Scientist: The target is an antibiotic biosynthesis monooxygenase from Croceimicrobium, and the binder is a nanobody, each numbered sequentially along its chain.

Target: MITHWKGDPPTAPYYAVIFISQKSEQLDGYAEADAEMMSEAQKQEGYLGYSSSGEPKQGIFISYWKDQESIQKWRAHSGHIQAKQNGKQSWYNYYHSIIAKVERSVIHGEWLEGIQ

Starting design: QVQLVETGGGLVQAGGSLRLSCAASGNTSSIDDMGWFRQAPGKQRELVAVITIGGVTNYADSVKGRFTISRDNTKGSVYLQMNSLKPEDTAVYYCAAWNFLSLSIGIFYWGRGTQVTVSS

A model of the two together, with the target as the first chain:
Amino acid sequence: MITHWKGDPPTAPYYAVIFISQKSEQLDGYAEADAEMMSEAQKQEGYLGYSSSGEPKQGIFISYWKDQESIQKWRAHSGHIQAKQNGKQSWYNYYHSIIAKVERSVIHGEWLEGIQ
Amino acid sequence: QVQLVETGGGLVQAGGSLRLSCAASGNTSSIDDMGWFRQAPGKQRELVAVITIGGVTNYADSVKGRFTISRDNTKGSVYLQMNSLKPEDTAVYYCAAWNFLSLSIGIFYWGRGTQVTVSS
């Protein structure tokens, strides 16, 4: 499990785009597509960071965004990247996608990578 | 399941205009974003334009200022107004629709395509 901020942790309000999934047994190409999407998202104006449960087959991934305009611009930009991944409909047995506004955020301590 | 049907293709002289339409049917509540892609003979399919459910657009550089994407969320339709057409715009044009899964790849639905031919 990891949380990664592009800069300093943001002050609310901001937005969380939550992806809850269980993957199928057919994951050929998933890791490469995921890496390309992550690399492109990190370049987007208004991208703030992510949190991931880190589980290979099922888990929660959250991307953080400054505002709804930034999310919409990412959606418009990423379409061409996603289209290259033809035939990837088999990657998910289950998914749940949520866009939520973060009204309040409190952080204590520092997230320690690679620990437990 | 979502089905997409394109109409409006055809033959046009350079400098002319065409309007493509795409109608979605089936479980359209799963559609977040829509777009147009094209494939010329011997080339890979490429982005033409995207429009999000919120109305935000993105265009390939080769069509900016000439093409306009729009959508009607109540009908589940997307449109491409193509002006100042050039021979290099000749391709099969595909309608696409997909859901938004954060930084993950969405599920895509594709139309069968409509031919656009621009004569010099």
């Amino acid at each position: 499990m990891i949380t990664h901020w592009k800069g300093d942790p943001p002050t609310a309000p901001y937005y969380a785009v939550i992806f809850i999934s269980q993957k199928s047994e057919q994951l050929d190409g998933y890791a490469e597509a995921d890496a390309e999407m992550m690399s492109e998202a990190q370049k987007q104006e208004g991208y703030l960071g992510y949190s991931s449960s880190g589980e290979p087959k099922q888990g929660i991934f959250i991307s953080y965004w400054k505002d709804q305009e930034s999310i919409q611009k990412w959606r418009a930009h990423s379409g061409h990247i996603q289209a290259k991944q033809n035939g990837k409909q088999s990657w998910y047995n289950y998914y749940h996608s949520i866009i939520a506004k973060v009204e309040r955020s409190v952080i204590h301590g520092e997230w320690l990578e690679g620990i437990q | 399941q979502v089905q997409l049907v394109e109409t409006g293709g055809g033959l046009v002289q350079a400098g002319g205009s065409l309007r493509l339409s795409c109608a979605a049917s089936g479980n359209t509540s799963s559609i977040d974003d829509m777009g147009w892609f094209r494939q010329a003979p011997g080339k890979q399919r490429e982005l033409v334009a995207v429009i999000t459910i919120g109305g935000v657009t993105n265009y390939a550089d080769s069509v900016k200022g000439r093409f306009t994407i729009s959508r009607d969320n109540t009908k589940g339709s997307v449109y491409l107004q193509m002006n100042s057409l050039k021979p290099e715009d000749t391709a099969v044009y595909y309608c696409a629709a997909w859901n938004f899964l954060s930084l993950s790849i969405g599920i895509f639905y594709w139309g069968r395509g409509t031919q656009v031919t621009v004569s010099s």

How does the nanobody sit?

Colleague: Its CDR3 reaches between the target's helices and strands. Binder Phe100 lies against target Val17, Ile71, Trp74, Arg75 and Ile99, and binder Leu103 against target Met38, Phe61 and Trp74. CDR1 and CDR2 meet the target helix carrying Gln72 and Arg75. Every structure here, and every edit's effect, is inferred by computation rather than measured.

Scientist: What happens with Thr52Pro and Phe100Ile in the binder?

Colleague: The modelled interface deteriorates sharply, and no reliable pose emerges. Proline cannot supply threonine's hydrogen bond to target Gln72, and isoleucine may underfill the ring's pocket, but either edit could be responsible.

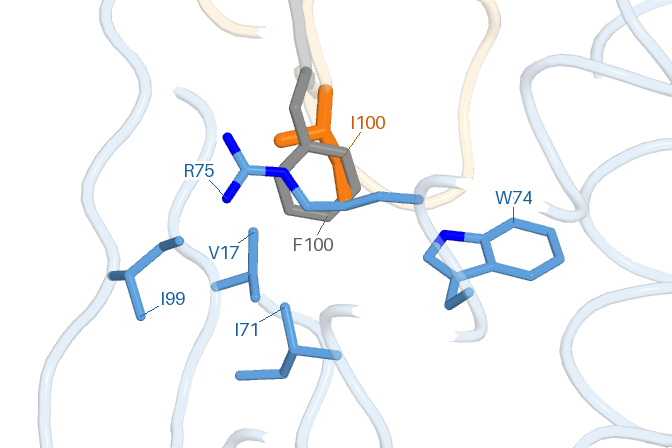
Phe100Ile near target Val17, Trp74 and Ile99, with the old side chain gray, the new one orange and target residues blue. Dashes in these pictures mark polar contacts in a single prediction; the description keeps to bonds found in a majority of the models.

Scientist: And Val50Ala, Trp98Phe and Asn99Ser?

Colleague: Again there is a large deterioration, with the placement uncertain. The original residues touch target Ala76, Gly79 and Tyr95, respectively. All three shrink, but without a trustworthy pose the cause stays open.

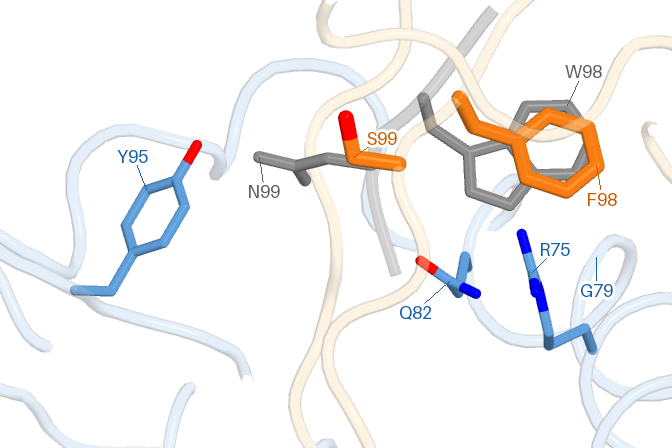
Trp98Phe and Asn99Ser near target Gly79, Gln82 and Tyr95.

Scientist: What about Val56Asn, Ile107Arg and Phe108His?

Colleague: The modelled interface deteriorates. Asn56 loses valine's contact with target Lys73, Arg107 gives up the packing against target Tyr95, and His108 hydrogen-bonds to target Gln82 but leaves Ala83. The added polarity seems not to repay the lost packing.

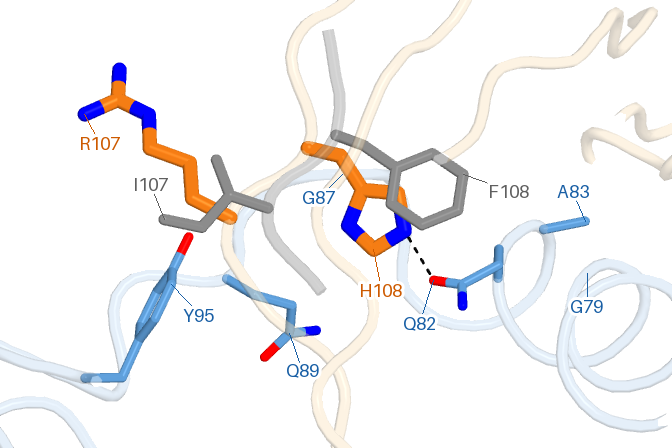
Phe108His and Ile107Arg near target Gln82, Ala83 and Tyr95.

Scientist: Suppose we make Gly54Asn, Leu101Trp and Leu103Tyr.

Colleague: The modelled interface deteriorates badly, leaving no dependable pose. Both leucines lie against target aromatics, including Phe19 and Phe61, so larger rings may crowd the site. The edit beside target Gln72, at binder position 54, could also contribute.

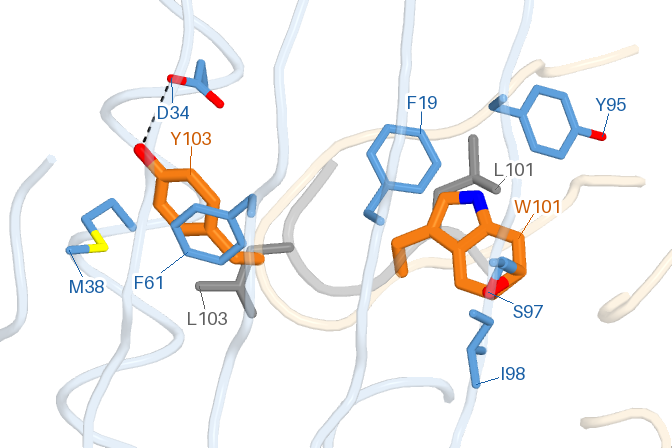
Leu103Tyr and Leu101Trp near target Phe19, Met38 and Phe61.

Scientist: How do Leu101Gly, Ser102Gly and Ile105Phe fare?

Colleague: The modelled interface improves, and this candidate becomes the parent sequence. Phe105 keeps isoleucine's packing on target Ala33, Met37 and Trp91 and also reaches Tyr30 and Asp34. The glycines surrender packing and hydrogen bonds, though Gly102's backbone still bonds to target Trp74. They may let the loop settle around the larger ring.

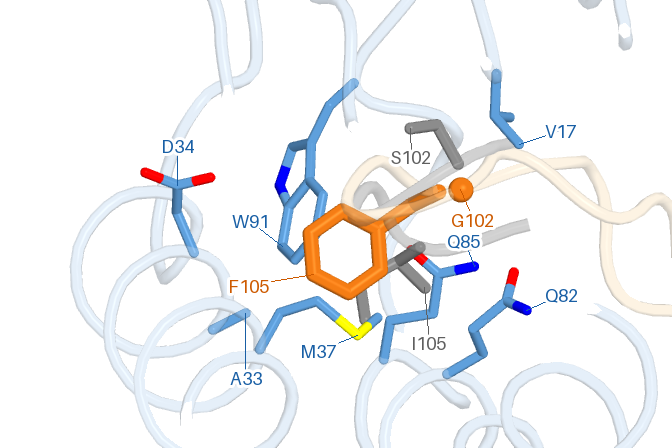
Ile105Phe and Ser102Gly near target Val17, Met37 and Trp91.

Scientist: What do Ile53Ser and Gly54Gln do in CDR2?

Colleague: They improve the modelled interface, and both join the parent sequence. The old residues only graze the target. Now Ser53 hydrogen-bonds to target Arg75 and Gln54 rests against target Gln72, so polar side chains appear to suit this polar patch.

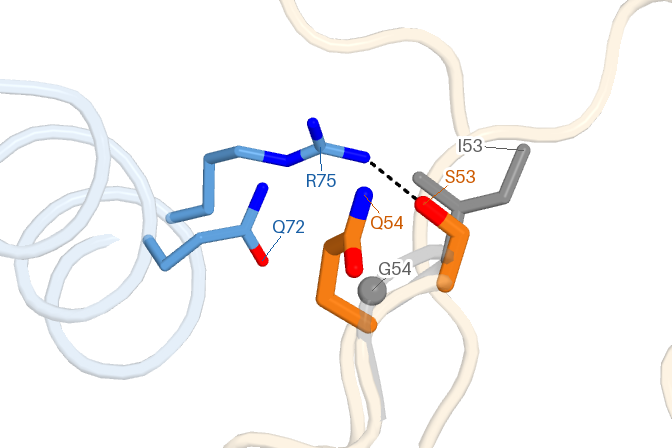
Gly54Gln and Ile53Ser near target Gln72 and Arg75.

Scientist: And Phe105Val with Phe108Tyr?

Colleague: The modelled interface deteriorates greatly. Valine falls short of target Tyr30, Ala33 and Asp34, while Tyr108 loses target Ala83 and only brushes Gln82. Reduced packing at both sites is a likely cause.

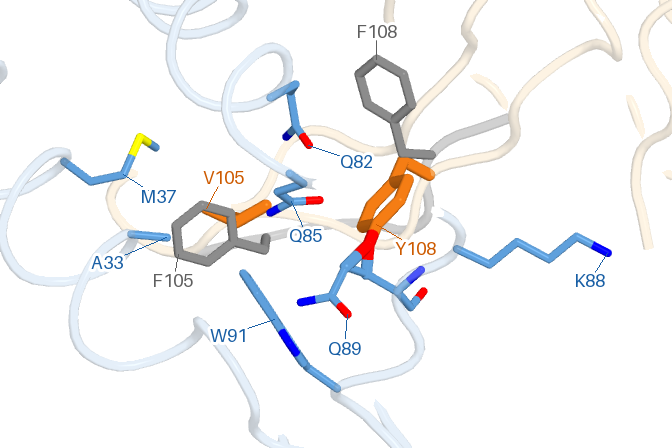
Phe105Val and Phe108Tyr near target Ala33, Met37 and Gln82.

Scientist: What follows from Asn99Ser, Gly102Leu and Phe108Ser?

Colleague: A steep deterioration of the modelled interface. Ser99 preserves the hydrogen bond to target Tyr95, but Leu102 loses the backbone bond to target Trp74, and Ser108 makes no lasting contact. That points toward the latter two edits.

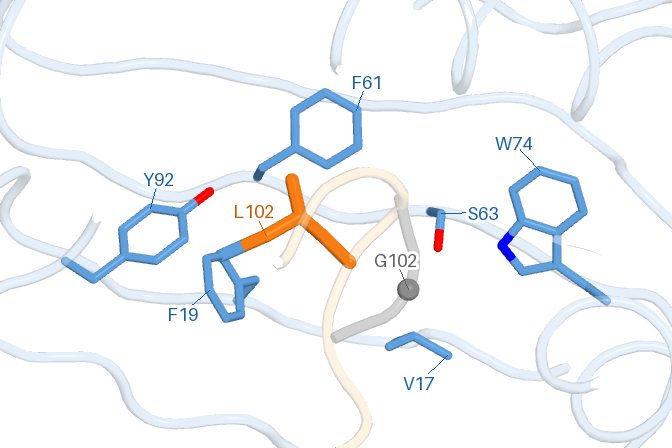
Gly102Leu near target Val17, Phe19 and Trp74.

Scientist: How about Thr52Val, Asn99Gly and Ser104Arg?

Colleague: The modelled interface improves, so the parent sequence takes all three. Arg104 keeps serine's contact with target Phe19 and adds packing on Phe61, a hydrogen bond to Tyr30 and a salt bridge with Asp34. A long chain with a positive tip suits that aromatic and acidic patch. It plausibly outweighs the hydrogen bonds to target Gln72 and Tyr95 that the other edits remove, though it is not tested alone.

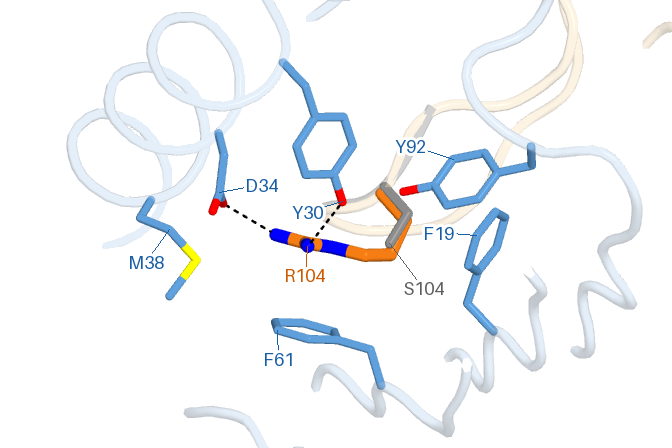
Ser104Arg near target Phe19, Tyr30, Asp34 and Phe61.

Scientist: And Phe100Ser, Leu103Tyr and Gly106Arg?

Colleague: Here the modelled interface deteriorates heavily. Ser100 retains only Arg75 among the ring's packing partners on the target. Tyr103 bonds to target Asp34 but leaves Trp65 and Trp74, and Arg106 loses glycine's backbone bonds to target Gln82 and Gln85. Much of the loop's hydrophobic anchoring seems to go.

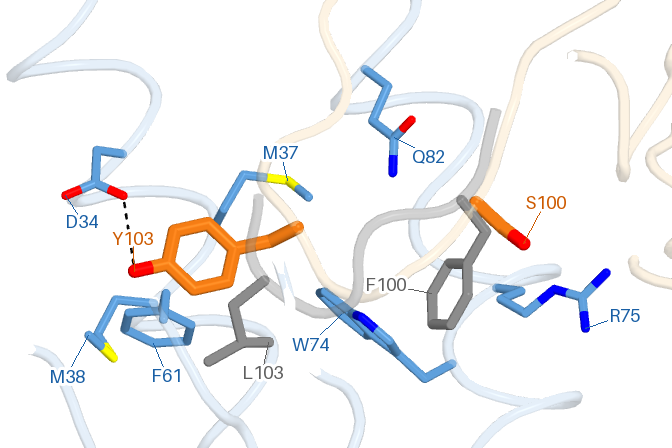
Leu103Tyr and Phe100Ser near target Asp34, Met38 and Trp74.

Scientist: What if we combine Arg104Phe and Phe105Val?

Colleague: The deterioration is large. Phe104 touches target Tyr30 and Asp34 but cannot form arginine's polar bonds with them. Val105 retains only target Gln82, apparently leaving the patch around Met37 and Trp91 unfilled.

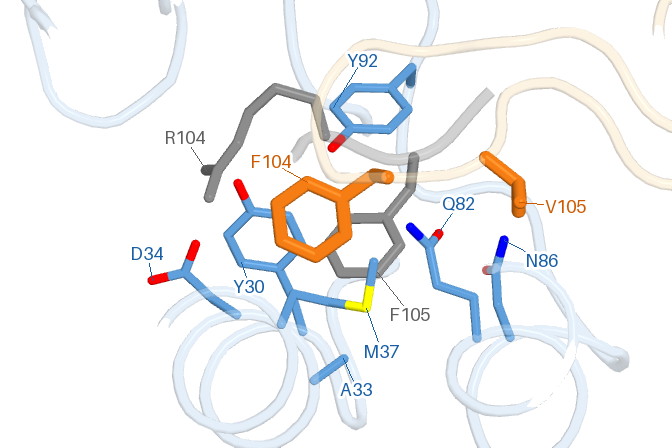
Arg104Phe and Phe105Val near target Tyr30, Asp34 and Met37.

Scientist: What about Val52Arg, Phe105Asp and Phe108Asn?

Colleague: The modelled interface deteriorates severely, with no credible pose. Three nonpolar packing residues turn polar. In the parent's arrangement, Arg52 would sit near target Arg75 and Asp105 near target Asp34, so charge repulsion is also possible.

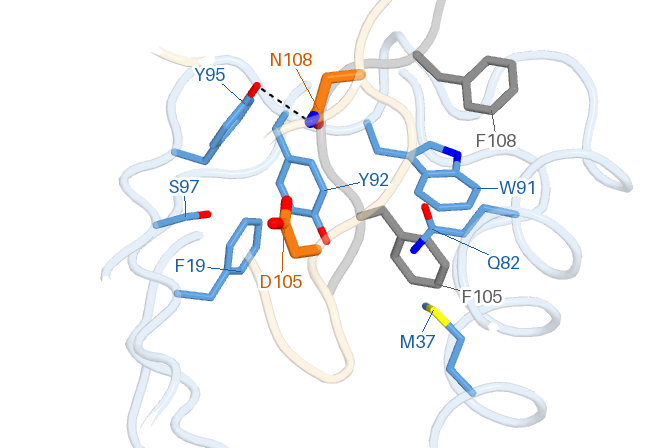
Phe105Asp and Phe108Asn near target Met37, Gln82 and Trp91.

Scientist: And Asp32Met, Gly102Tyr and Phe105Tyr?

Colleague: These bring a large deterioration in the modelled interface. Met32 swaps a backbone bond to target Arg75 for packing, and Tyr105 bonds to target Ala33's backbone but loses Tyr30 and Asp34. Tyr102 gains contacts, including target Ile71, which binder Phe100 loses, so the two rings may compete for one pocket.

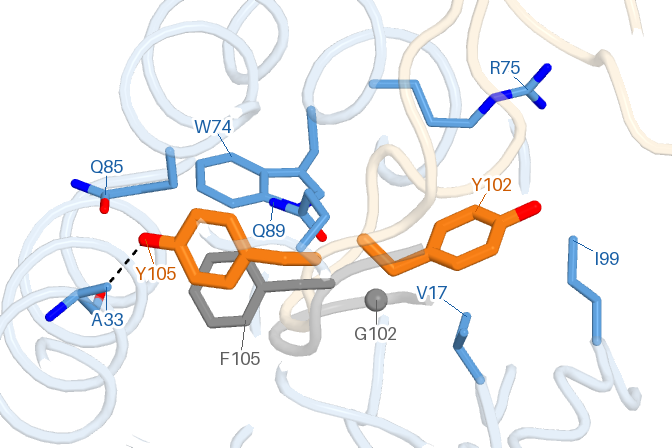
Phe105Tyr and Gly102Tyr near target Val17, Ala33 and Trp74.

Scientist: How do Asp32Glu, Trp98Phe and Arg104Phe turn out?

Colleague: The modelled interface deteriorates greatly. Glu32 gains a salt bridge with target Arg75, but Phe98 loses target Gly79. Phe104 keeps the aromatic packing without the bonds to target Tyr30 and Asp34, and binder Phe105 loses both those residues too. This suggests that bulk cannot replace arginine's charged tip.

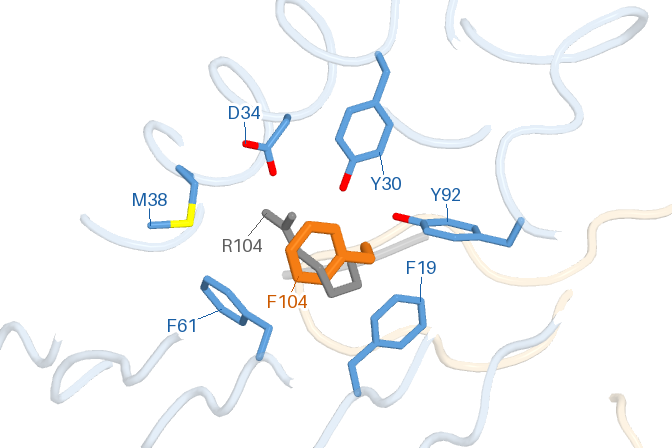
Arg104Phe near target Phe19, Tyr30 and Asp34.

Scientist: What about restoring the starting residues with Gly101Leu and Gly102Ser?

Colleague: The modelled interface deteriorates. Leu101 packs against target Gln82 and Ser102 bonds to target Ser63 and Trp65, yet binder Trp98 loses target Gly79 and Gln82, and binder Phe100 loses target Ile71. At least one glycine appears to help its neighbours fit.

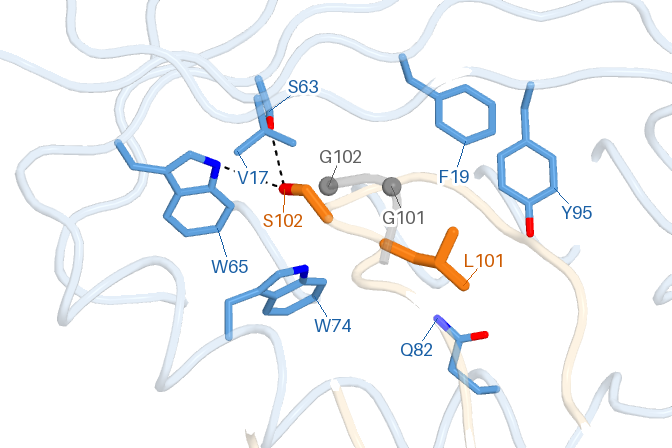
Gly102Ser and Gly101Leu near target Ser63, Trp65 and Gln82.

Scientist: And Gly102Arg with Phe105Gly?

Colleague: The modelled interface deteriorates sharply. Arg102 touches target Phe19 but loses the backbone bond to Trp74, and Gly105 has no side chain to replace the ring's packing. Binder Phe100 also loses target Ile71 and Trp74, suggesting that the loop shifts.

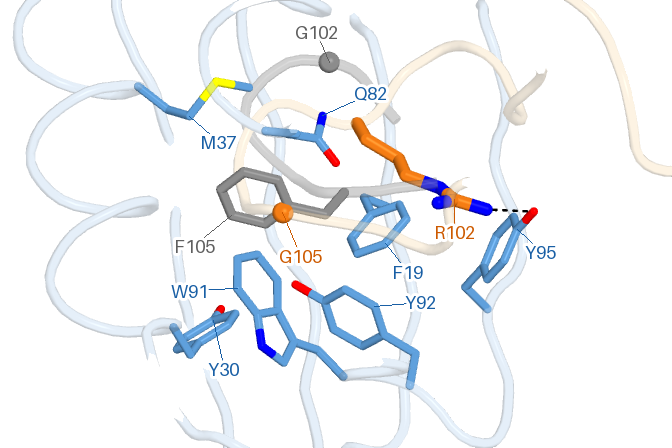
Phe105Gly and Gly102Arg near target Phe19, Met37 and Trp91.

Scientist: Which design comes out best overall?

Colleague: The parent sequence carrying Thr52Val, Ile53Ser, Gly54Gln, Asn99Gly, Leu101Gly, Ser102Gly, Ser104Arg and Ile105Phe. Its modelled interface is confidently predicted and greatly improved over the start.

Final design: QVQLVETGGGLVQAGGSLRLSCAASGNTSSIDDMGWFRQAPGKQRELVAVIVSQGVTNYADSVKGRFTISRDNTKGSVYLQMNSLKPEDTAVYYCAAWGFGGLRFGIFYWGRGTQVTVSS

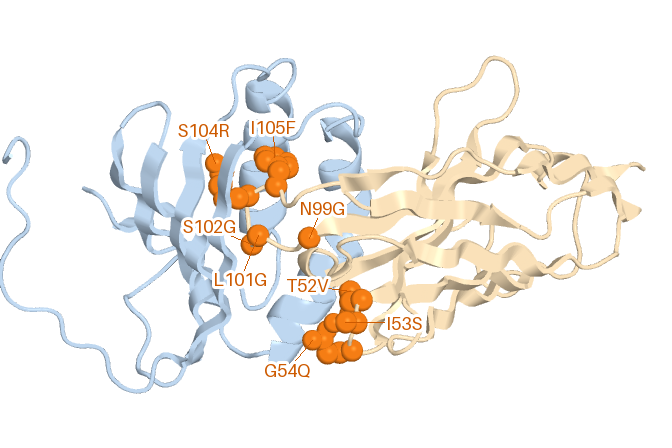
The final complex, with the target pale blue, the binder pale orange and the side chains that differ from the start as orange spheres.

Scientist: So what does this target want from a binder?

Colleague: The predictions favor a CDR3 with hydrophobic anchors: Phe100 against target Val17 and Trp74, Leu103 against target Met38 and Phe61, and Phe105 against target Met37 and Trp91, with Trp98 and Phe108 flanking target Gln82. They favor glycines at binder positions 101 and 102, a long positive side chain at 104 reaching target Asp34, and polar residues at 53 and 54 facing target Gln72 and Arg75.

Because the edits come in groups, these individual roles are inferences. Still, the predictions argue against shrinking the anchors or making them polar, putting bulk at binder position 102, or trading Arg104's charge for a ring.